Mutating a nanobody against a bacterial HTH merR-type domain-containing protein

The target is a bacterial HTH merR-type domain-containing protein: MANSKTIIHHSLFAEKEVEMDKKERQRRGLLKIGEVAKLCGVPKSTIRYYTDMGILKYVARTPGGVRLYPARETLMKMEMIKSLNKRRFTLKEIIEKLKK

The starting nanobody, numbered sequentially along its chain: QVQLQESGGGLVQAGGSLRLSCAASGSDVSFRAWGWYRQAPGKQRELLASIFSSGKIFYADSVKDRFTISRDNAKNTVYLQINSLKPEDTAVYYCNSDLLNYNGGLVEYWGQGTQVTVSS

Folding the sequences together gives this model.
Amino acid sequence: MANSKTIIHHSLFAEKEVEMDKKERQRRGLLKIGEVAKLCGVPKSTIRYYTDMGILKYVARTPGGVRLYPARETLMKMEMIKSLNKRRFTLKEIIEKLKK
Amino acid sequence: QVQLQESGGGLVQAGGSLRLSCAASGSDVSFRAWGWYRQAPGKQRELLASIFSSGKIFYADSVKDRFTISRDNAKNTVYLQINSLKPEDTAVYYCNSDLLNYNGGLVEYWGQGTQVTVSS
Repeated sequence: MANSKTIIHHSLFAEKEVEMDKKERQRRGLLKIGEVAKLCGVPKSTIRYYTDMGILKYVARTPGGVRLYPARETLMKMEMIKSLNKRRFTLKEIIEKLKK
Repeated sequence: QVQLQESGGGLVQAGGSLRLSCAASGSDVSFRAWGWYRQAPGKQRELLASIFSSGKIFYADSVKDRFTISRDNAKNTVYLQINSLKPEDTAVYYCNSDLLNYNGGLVEYWGQGTQVTVSS
């Protein structure tokens, strides 16, 4: 019987968006909503609020359904919100600037 | 226009260290965030570390204890110290920076990359 390398080399890693394990999350710099909230120094409800407003975006979920956020982009947008607040922009103005 | 130039890559023995540098030049270098990424052959680019204008730092868990990001604002330069190198760290290392424009948009700048090769 021939030892077929074709059988051994079959791979099914085409579907990366369906679920994301811990190593893949870490490689892509994705954090669970609680982790990104801790990074940003805000409650999870604040992350959720700005997600609902369209300013923050999650890109995937864990198998348990927990939202995964890009750590770098999320922290950067939260820093921009804090800066705009210090400059006395209203919440509506901040949302309009960052909703894009 | 802003340009980013990485340096400090090369061939190094396993267990060794390198210090990568990323210097920014151009008319406006007021950055909100810097980052280091790497891309190994046949793999997707992965985020390694970021440093923000606030001073906050993020590290990927895979490199957290071996890599250190730092910045020198006077030189508009960001560094990545990479220690205890392993063959699996072989990749092209990219510097990236983001800057907030007046419209609240993000403008990304990328360097050309510097090769790090770790031999056993």

All structures and mutation effects here are computational predictions, not measurements.

Round 1. Binder A33 grazes target R72 and M76, while binder F58 rests on target G29 and A71. How does A33->D + F58->M affect recognition of the target?

Result: Predicted recognition suffers, and the starting design remains the parent sequence. The variant cannot be placed reliably, so neither mutation can be singled out.

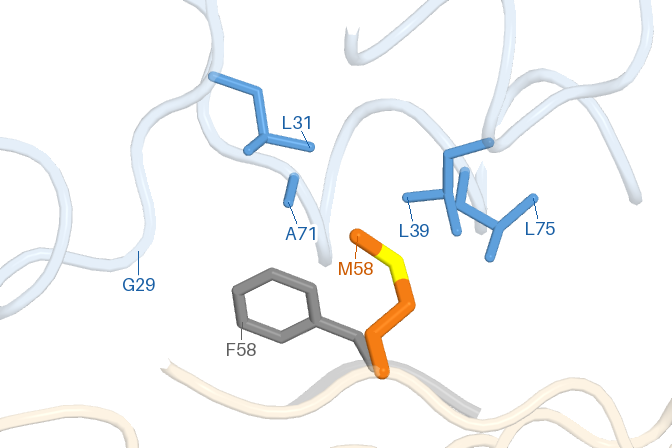
F58->M overlaid on the parent pose, with the old side chain gray, the new one orange and target G29, L31, L39, A71 and L75 blue. Here and below, any dashes link polar atoms that lie close in one sampled model; a bond that most other predictions lack is treated as absent in the text.

Round 2. In CDR2, S54 hydrogen-bonds to target E79. Would the S54->T variant bind better or worse than the parent sequence?

Result: It is predicted to bind worse, with no dependable pose. Threonine keeps the hydroxyl, but its added methyl may hinder the approach to E79.

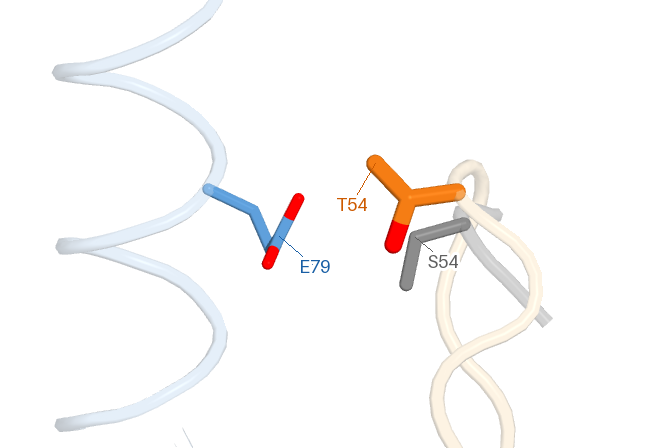
S54->T beside target E79.

Round 3. In CDR3, E108 has no lasting contact with the target. Does E108->Q favour or disfavour binding?

Result: It favours predicted binding and joins the parent sequence. Q108 pairs its backbone with target T6 and lies against I8. Binder L4 and W34 gain backbone hydrogen bonds to target N3 and R72 respectively, while binder Y37 loses its bond to R72. Removing the charge may help CDR3 settle along the target's strand.

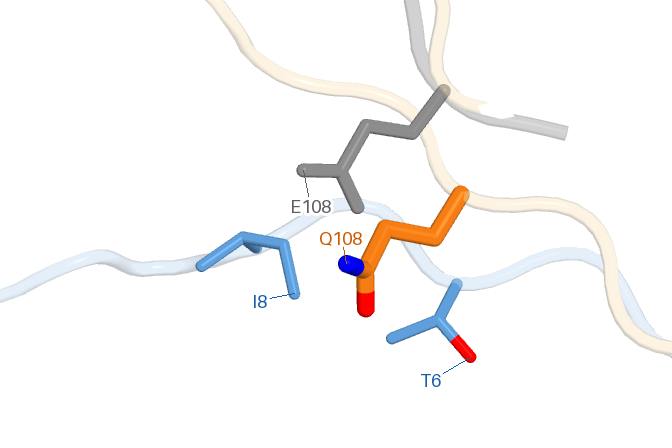
E108->Q with target T6 and I8.

Round 4. In CDR1, R32 leans on target M76 and M80, while F52 in CDR2 covers target R72, L75 and M76. In which direction does R32->K + F52->Y shift affinity?

Result: Downward; predicted affinity drops sharply. Both mutations are chemically conservative, yet no reliable pose emerges, and this round cannot separate their effects.

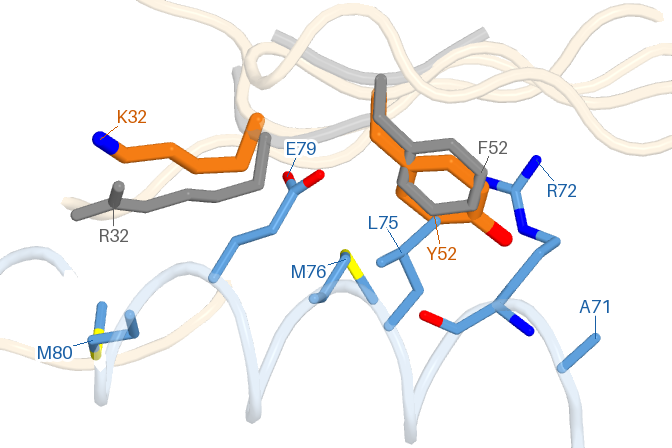
R32->K + F52->Y overlaid on the parent pose, with target R72, L75, M76 and M80.

Round 5. In CDR3, L100 nestles against target M76, K77 and M80. Can L100->S be regarded as beneficial for engaging the target?

Result: No, it is predicted to be highly detrimental, and the pose becomes uncertain. Serine is probably too small and polar to cover the methionines.

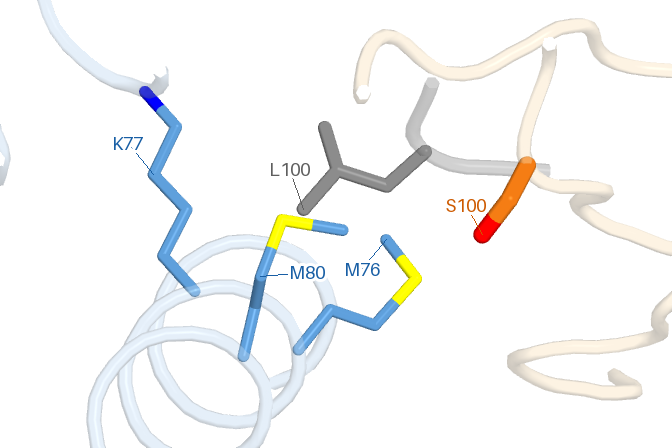
L100->S overlaid on the parent pose, with target M76, K77 and M80.

Round 6. In CDR1, A33 now rests on target M76. What does A33->S do to recognition?

Result: Predicted recognition improves, and the mutation is carried forward. S33 still touches M76 and hydrogen-bonds to target R72 through both side chain and backbone. Binder F31 settles onto target E79, M80 and S83, although binder R32 leaves M76 and W34 loses its bond to R72. A small hydroxyl seems to supply a partner for the arginine without crowding it.

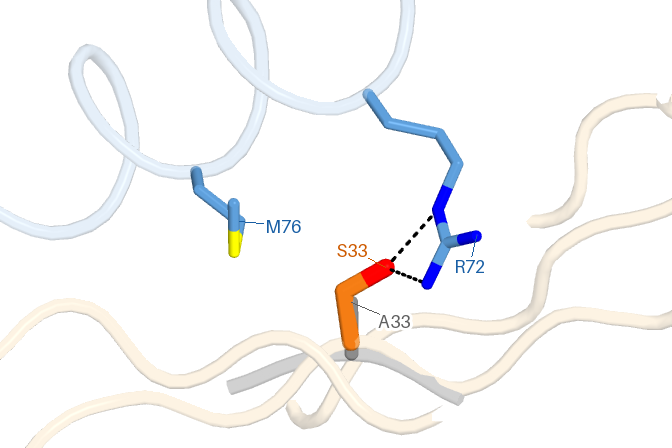
A33->S with target R72 and M76.

Round 7. In CDR1, F31 lies across target E79, M80 and S83. Would F31->L bind better or worse than the parent sequence?

Result: Worse, according to the prediction. L31 makes no lasting contact, and a hydrogen bond gained between binder Q44 and target R27 does not compensate. Leucine probably lacks the ring's reach and breadth.

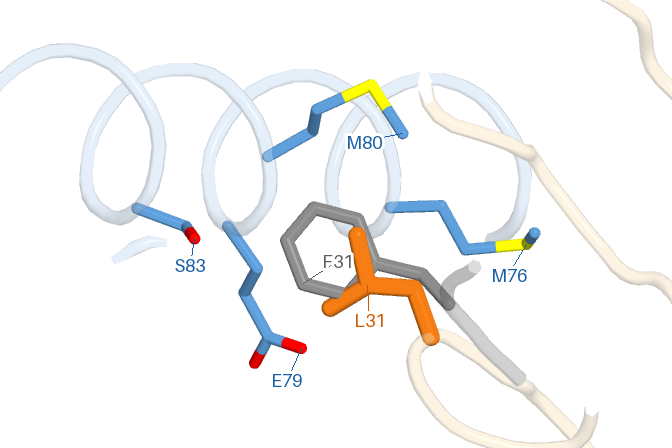
F31->L with target M76, E79, M80 and S83.

Round 8. Binder S33 hydrogen-bonds to target R72 and touches M76. Does S33->V favour or disfavour binding?

Result: It strongly disfavours predicted binding. V33 touches both residues but loses the hydrogen bonds. Since alanine also lacks a hydroxyl, valine's branched bulk may be a further problem beyond the missing polar group.

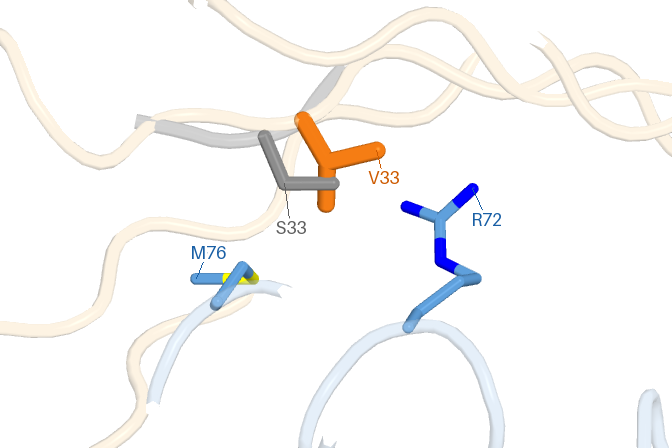
S33->V with target R72 and M76.

Round 9. In CDR2, S50 sits against target R72 and hydrogen-bonds to it. Which way does S50->Y move affinity?

Result: Predicted affinity falls steeply, with no trustworthy pose. The large ring plausibly takes up space that R72 needs.

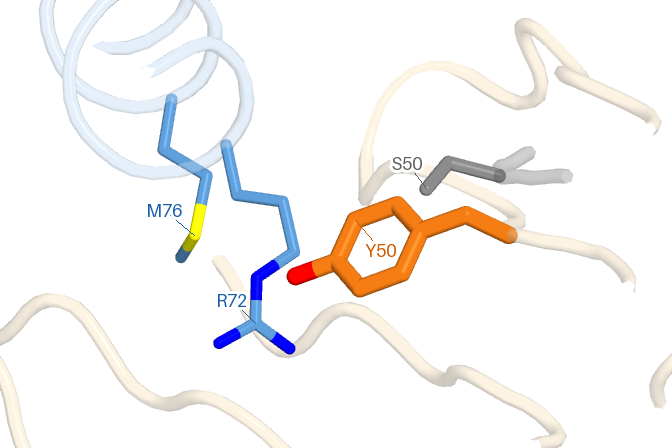
S50->Y with target R72 and M76.

Round 10. Binder F52 covers target R72, L75 and M76, and G104 in CDR3 pairs its backbone with target K97. Is F52->G + G104->Y beneficial for engagement?

Result: No, the pair is predicted to be very harmful, and the complex is poorly defined. Losing the ring, restricting a flexible loop, or both could be responsible.

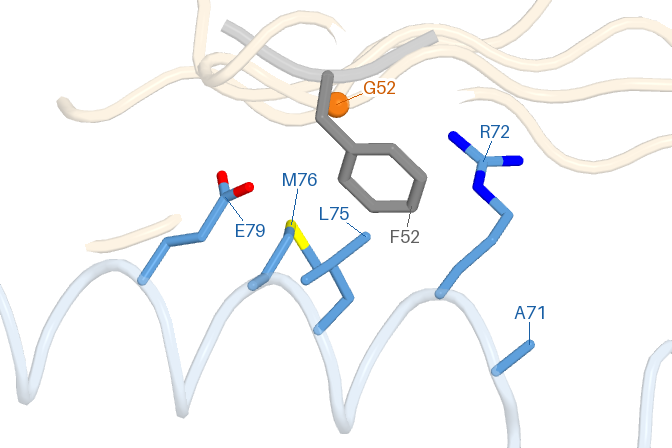
F52->G overlaid on the parent pose, with target A71, R72, L75, M76 and E79.

Round 11. In CDR1, S30 has no stable target contact, whereas binder F52 meets target R72, L75 and M76. How does recognition respond to S30->A + F52->L?

Result: Predicted recognition suffers greatly. A30 only brushes target M80, and L52 contacts target L75 and E79, leaving R72 and M76. Despite some new contacts elsewhere, binder L47 no longer rests on R72 and S50 loses its hydrogen bond to it. Disruption around this arginine is a likely cause, though neither mutation is isolated.

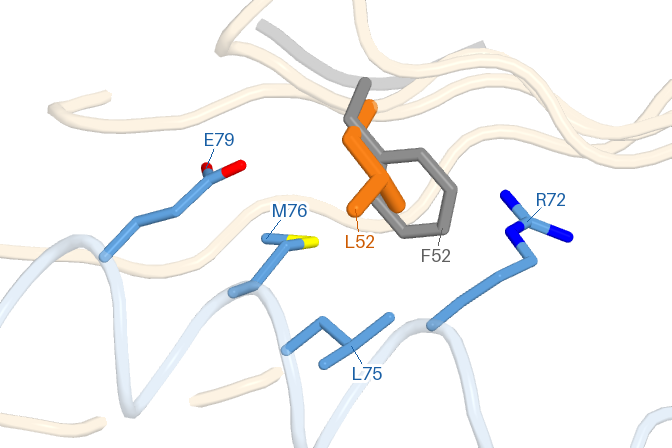
F52->L with target R72, L75, M76 and E79, the parent overlaid on the new pose.

Round 12. The ring of binder F52 lies against target R72, L75 and M76. Would F52->Y alone bind better or worse than the parent sequence?

Result: Predicted binding is far worse, with no reliable placement. The added hydroxyl may not fit this snug, largely nonpolar site. That could also explain round 4, without showing that R32->K is harmless.

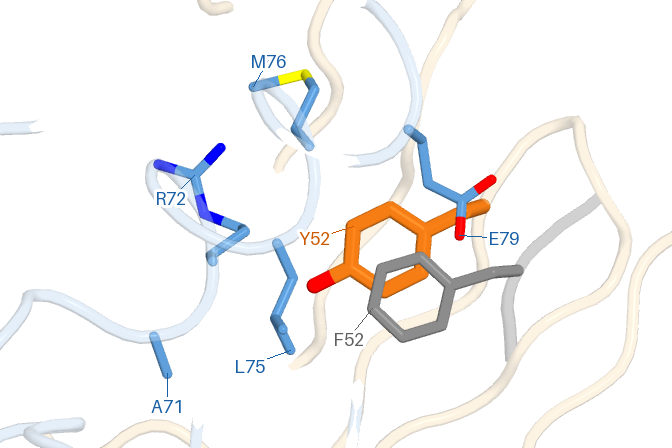
F52->Y with target A71, R72, L75, M76 and E79.

Round 13. Binder S54 hydrogen-bonds to target E79, and Y102 in CDR3 rests on target M80. Does S54->Y + Y102->V favour or disfavour binding?

Result: It heavily disfavours modelled binding and leaves the pose unresolved. Crowding at position 54 would agree with round 2, but losing the ring at 102 may also matter.

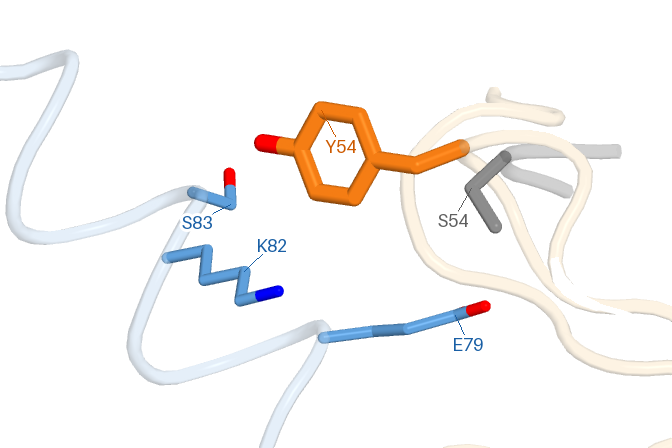
S54->Y with target E79, K82 and S83.

Round 14. In CDR1, G35 only just reaches target R72. In which direction does G35->L shift affinity?

Result: Sharply downward in the prediction, with no dependable pose. Glycine's lack of a side chain probably leaves room for the arginine.

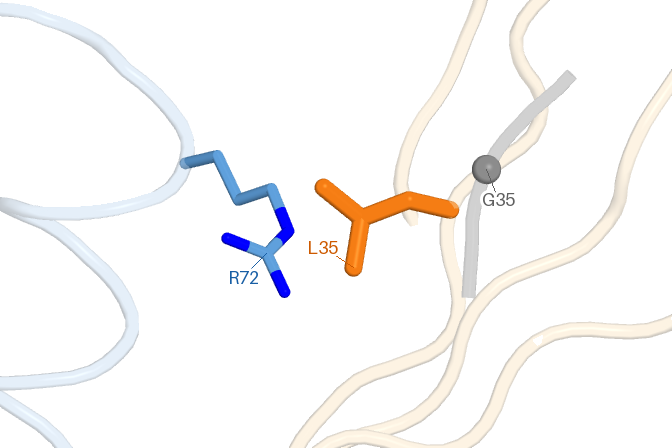
G35->L beside target R72.

Round 15. Binder L100 contacts target M76, K77 and M80. Can L100->E be considered beneficial for engagement?

Result: No, it is predicted to be detrimental. E100 keeps M80 and forms a salt bridge with target R87, but the pose shifts and binder F31 loses its hold on target E79, M80 and S83. The new contacts apparently do not repay the lost packing.

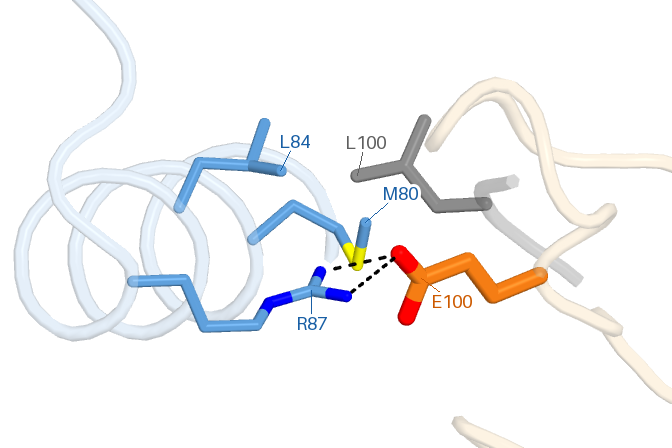
L100->E with target M80, L84 and R87, the parent overlaid on the new pose.

Round 16. In CDR2, K56 hydrogen-bonds to the backbone of target L39 and C40 and lies along L75. What is the effect of K56->G on recognition?

Result: Predicted recognition suffers badly. G56 loses these contacts, although binder S53 and S54 gain hydrogen bonds to target E79. Lysine's length probably lets it both cover the leucine and reach the target backbone.

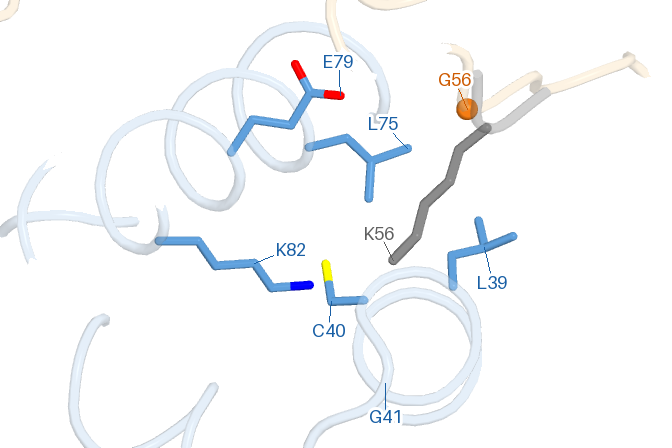
K56->G with target L39, C40, G41, L75, E79 and K82.

Round 17. Binder S33 bonds to target R72 and touches M76, while N103 in CDR3 grazes target K97. Would S33->L + N103->R bind better or worse than the parent sequence?

Result: It is expected to bind far worse and cannot be placed with confidence. A bulky nonpolar residue at 33 may repeat the problem of round 8, though N103->R could contribute.

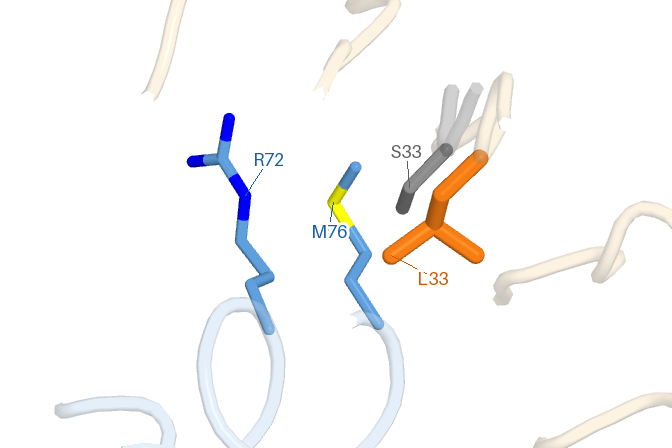
S33->L with target R72 and M76.

Round 18. In CDR3, G105 has no persistent contact and L106 skims target M76. Does G105->S + L106->V favour or disfavour binding?

Result: It favours predicted binding, and both mutations enter the parent sequence. S105 brushes target I8 and V106 pairs its backbone with I8, while binder K56 loses its bond to target L39. Valine suits extended strands and serine is less flexible than glycine, so either may help lengthen the strand pairing.

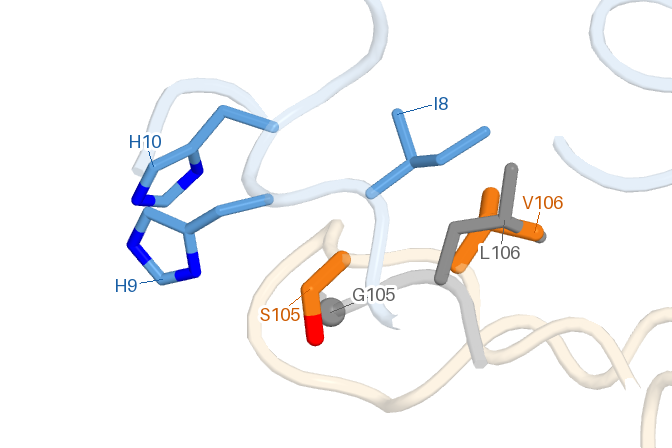
G105->S + L106->V with target I8, H9 and H10, the parent overlaid on the new pose.

Round 19. Binder F52 still covers target R72, L75 and M76. Which way does F52->K move affinity?

Result: Predicted affinity drops greatly, and no clear pose remains. Lysine removes the flat ring and may bring a repelling positive charge close to R72.

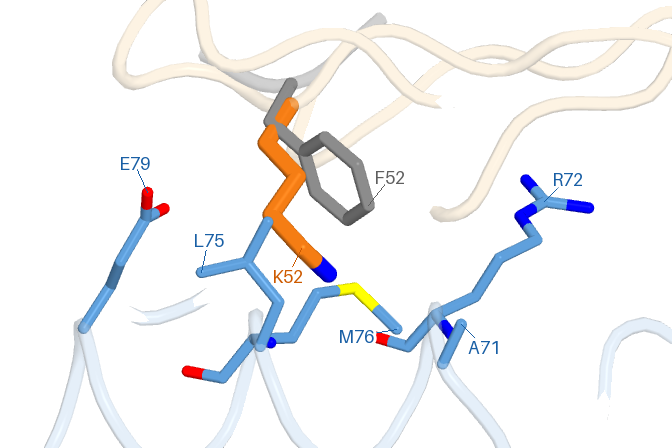
F52->K overlaid on the parent pose, with target A71, R72, L75, M76 and E79.

The best design carries A33->S + G105->S + L106->V + E108->Q: QVQLQESGGGLVQAGGSLRLSCAASGSDVSFRSWGWYRQAPGKQRELLASIFSSGKIFYADSVKDRFTISRDNAKNTVYLQINSLKPEDTAVYYCNSDLLNYNGSVVQYWGQGTQVTVSS

It is predicted to bind far better than the starting nanobody, with moderate confidence in the modelled interface.

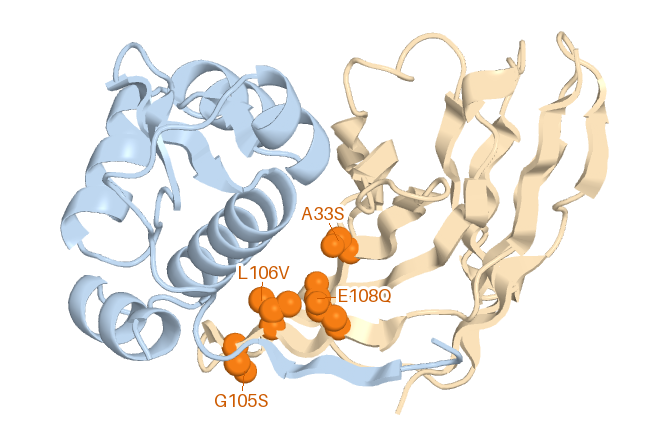
The final complex, with the target pale blue, the binder pale orange and side chains that differ from the start as orange spheres.

The predictions favour a binder that surrounds target R72 with polar partners while leaving it room. Binder S33, Y37, S50 and N96 provide hydrogen bonds, D98 provides a salt bridge, and G35 appears to keep space open. Along the same target helix, the binder does best with phenylalanine at 52 over L75 and M76, phenylalanine at 31 and leucine at 100 around M80, a small serine at 54 for E79, and a long lysine at 56 reaching past L75.

They also favour backbone pairing with the target's strand from S4 to I8, through binder V106, a neutral Q108 and W110. They disfavour bulk at binder positions 33, 35, 50 and 54, every tested replacement of F52, shortening F31 or K56, and trading the nonpolar contacts of L100 for a polar group, even one that forms a salt bridge.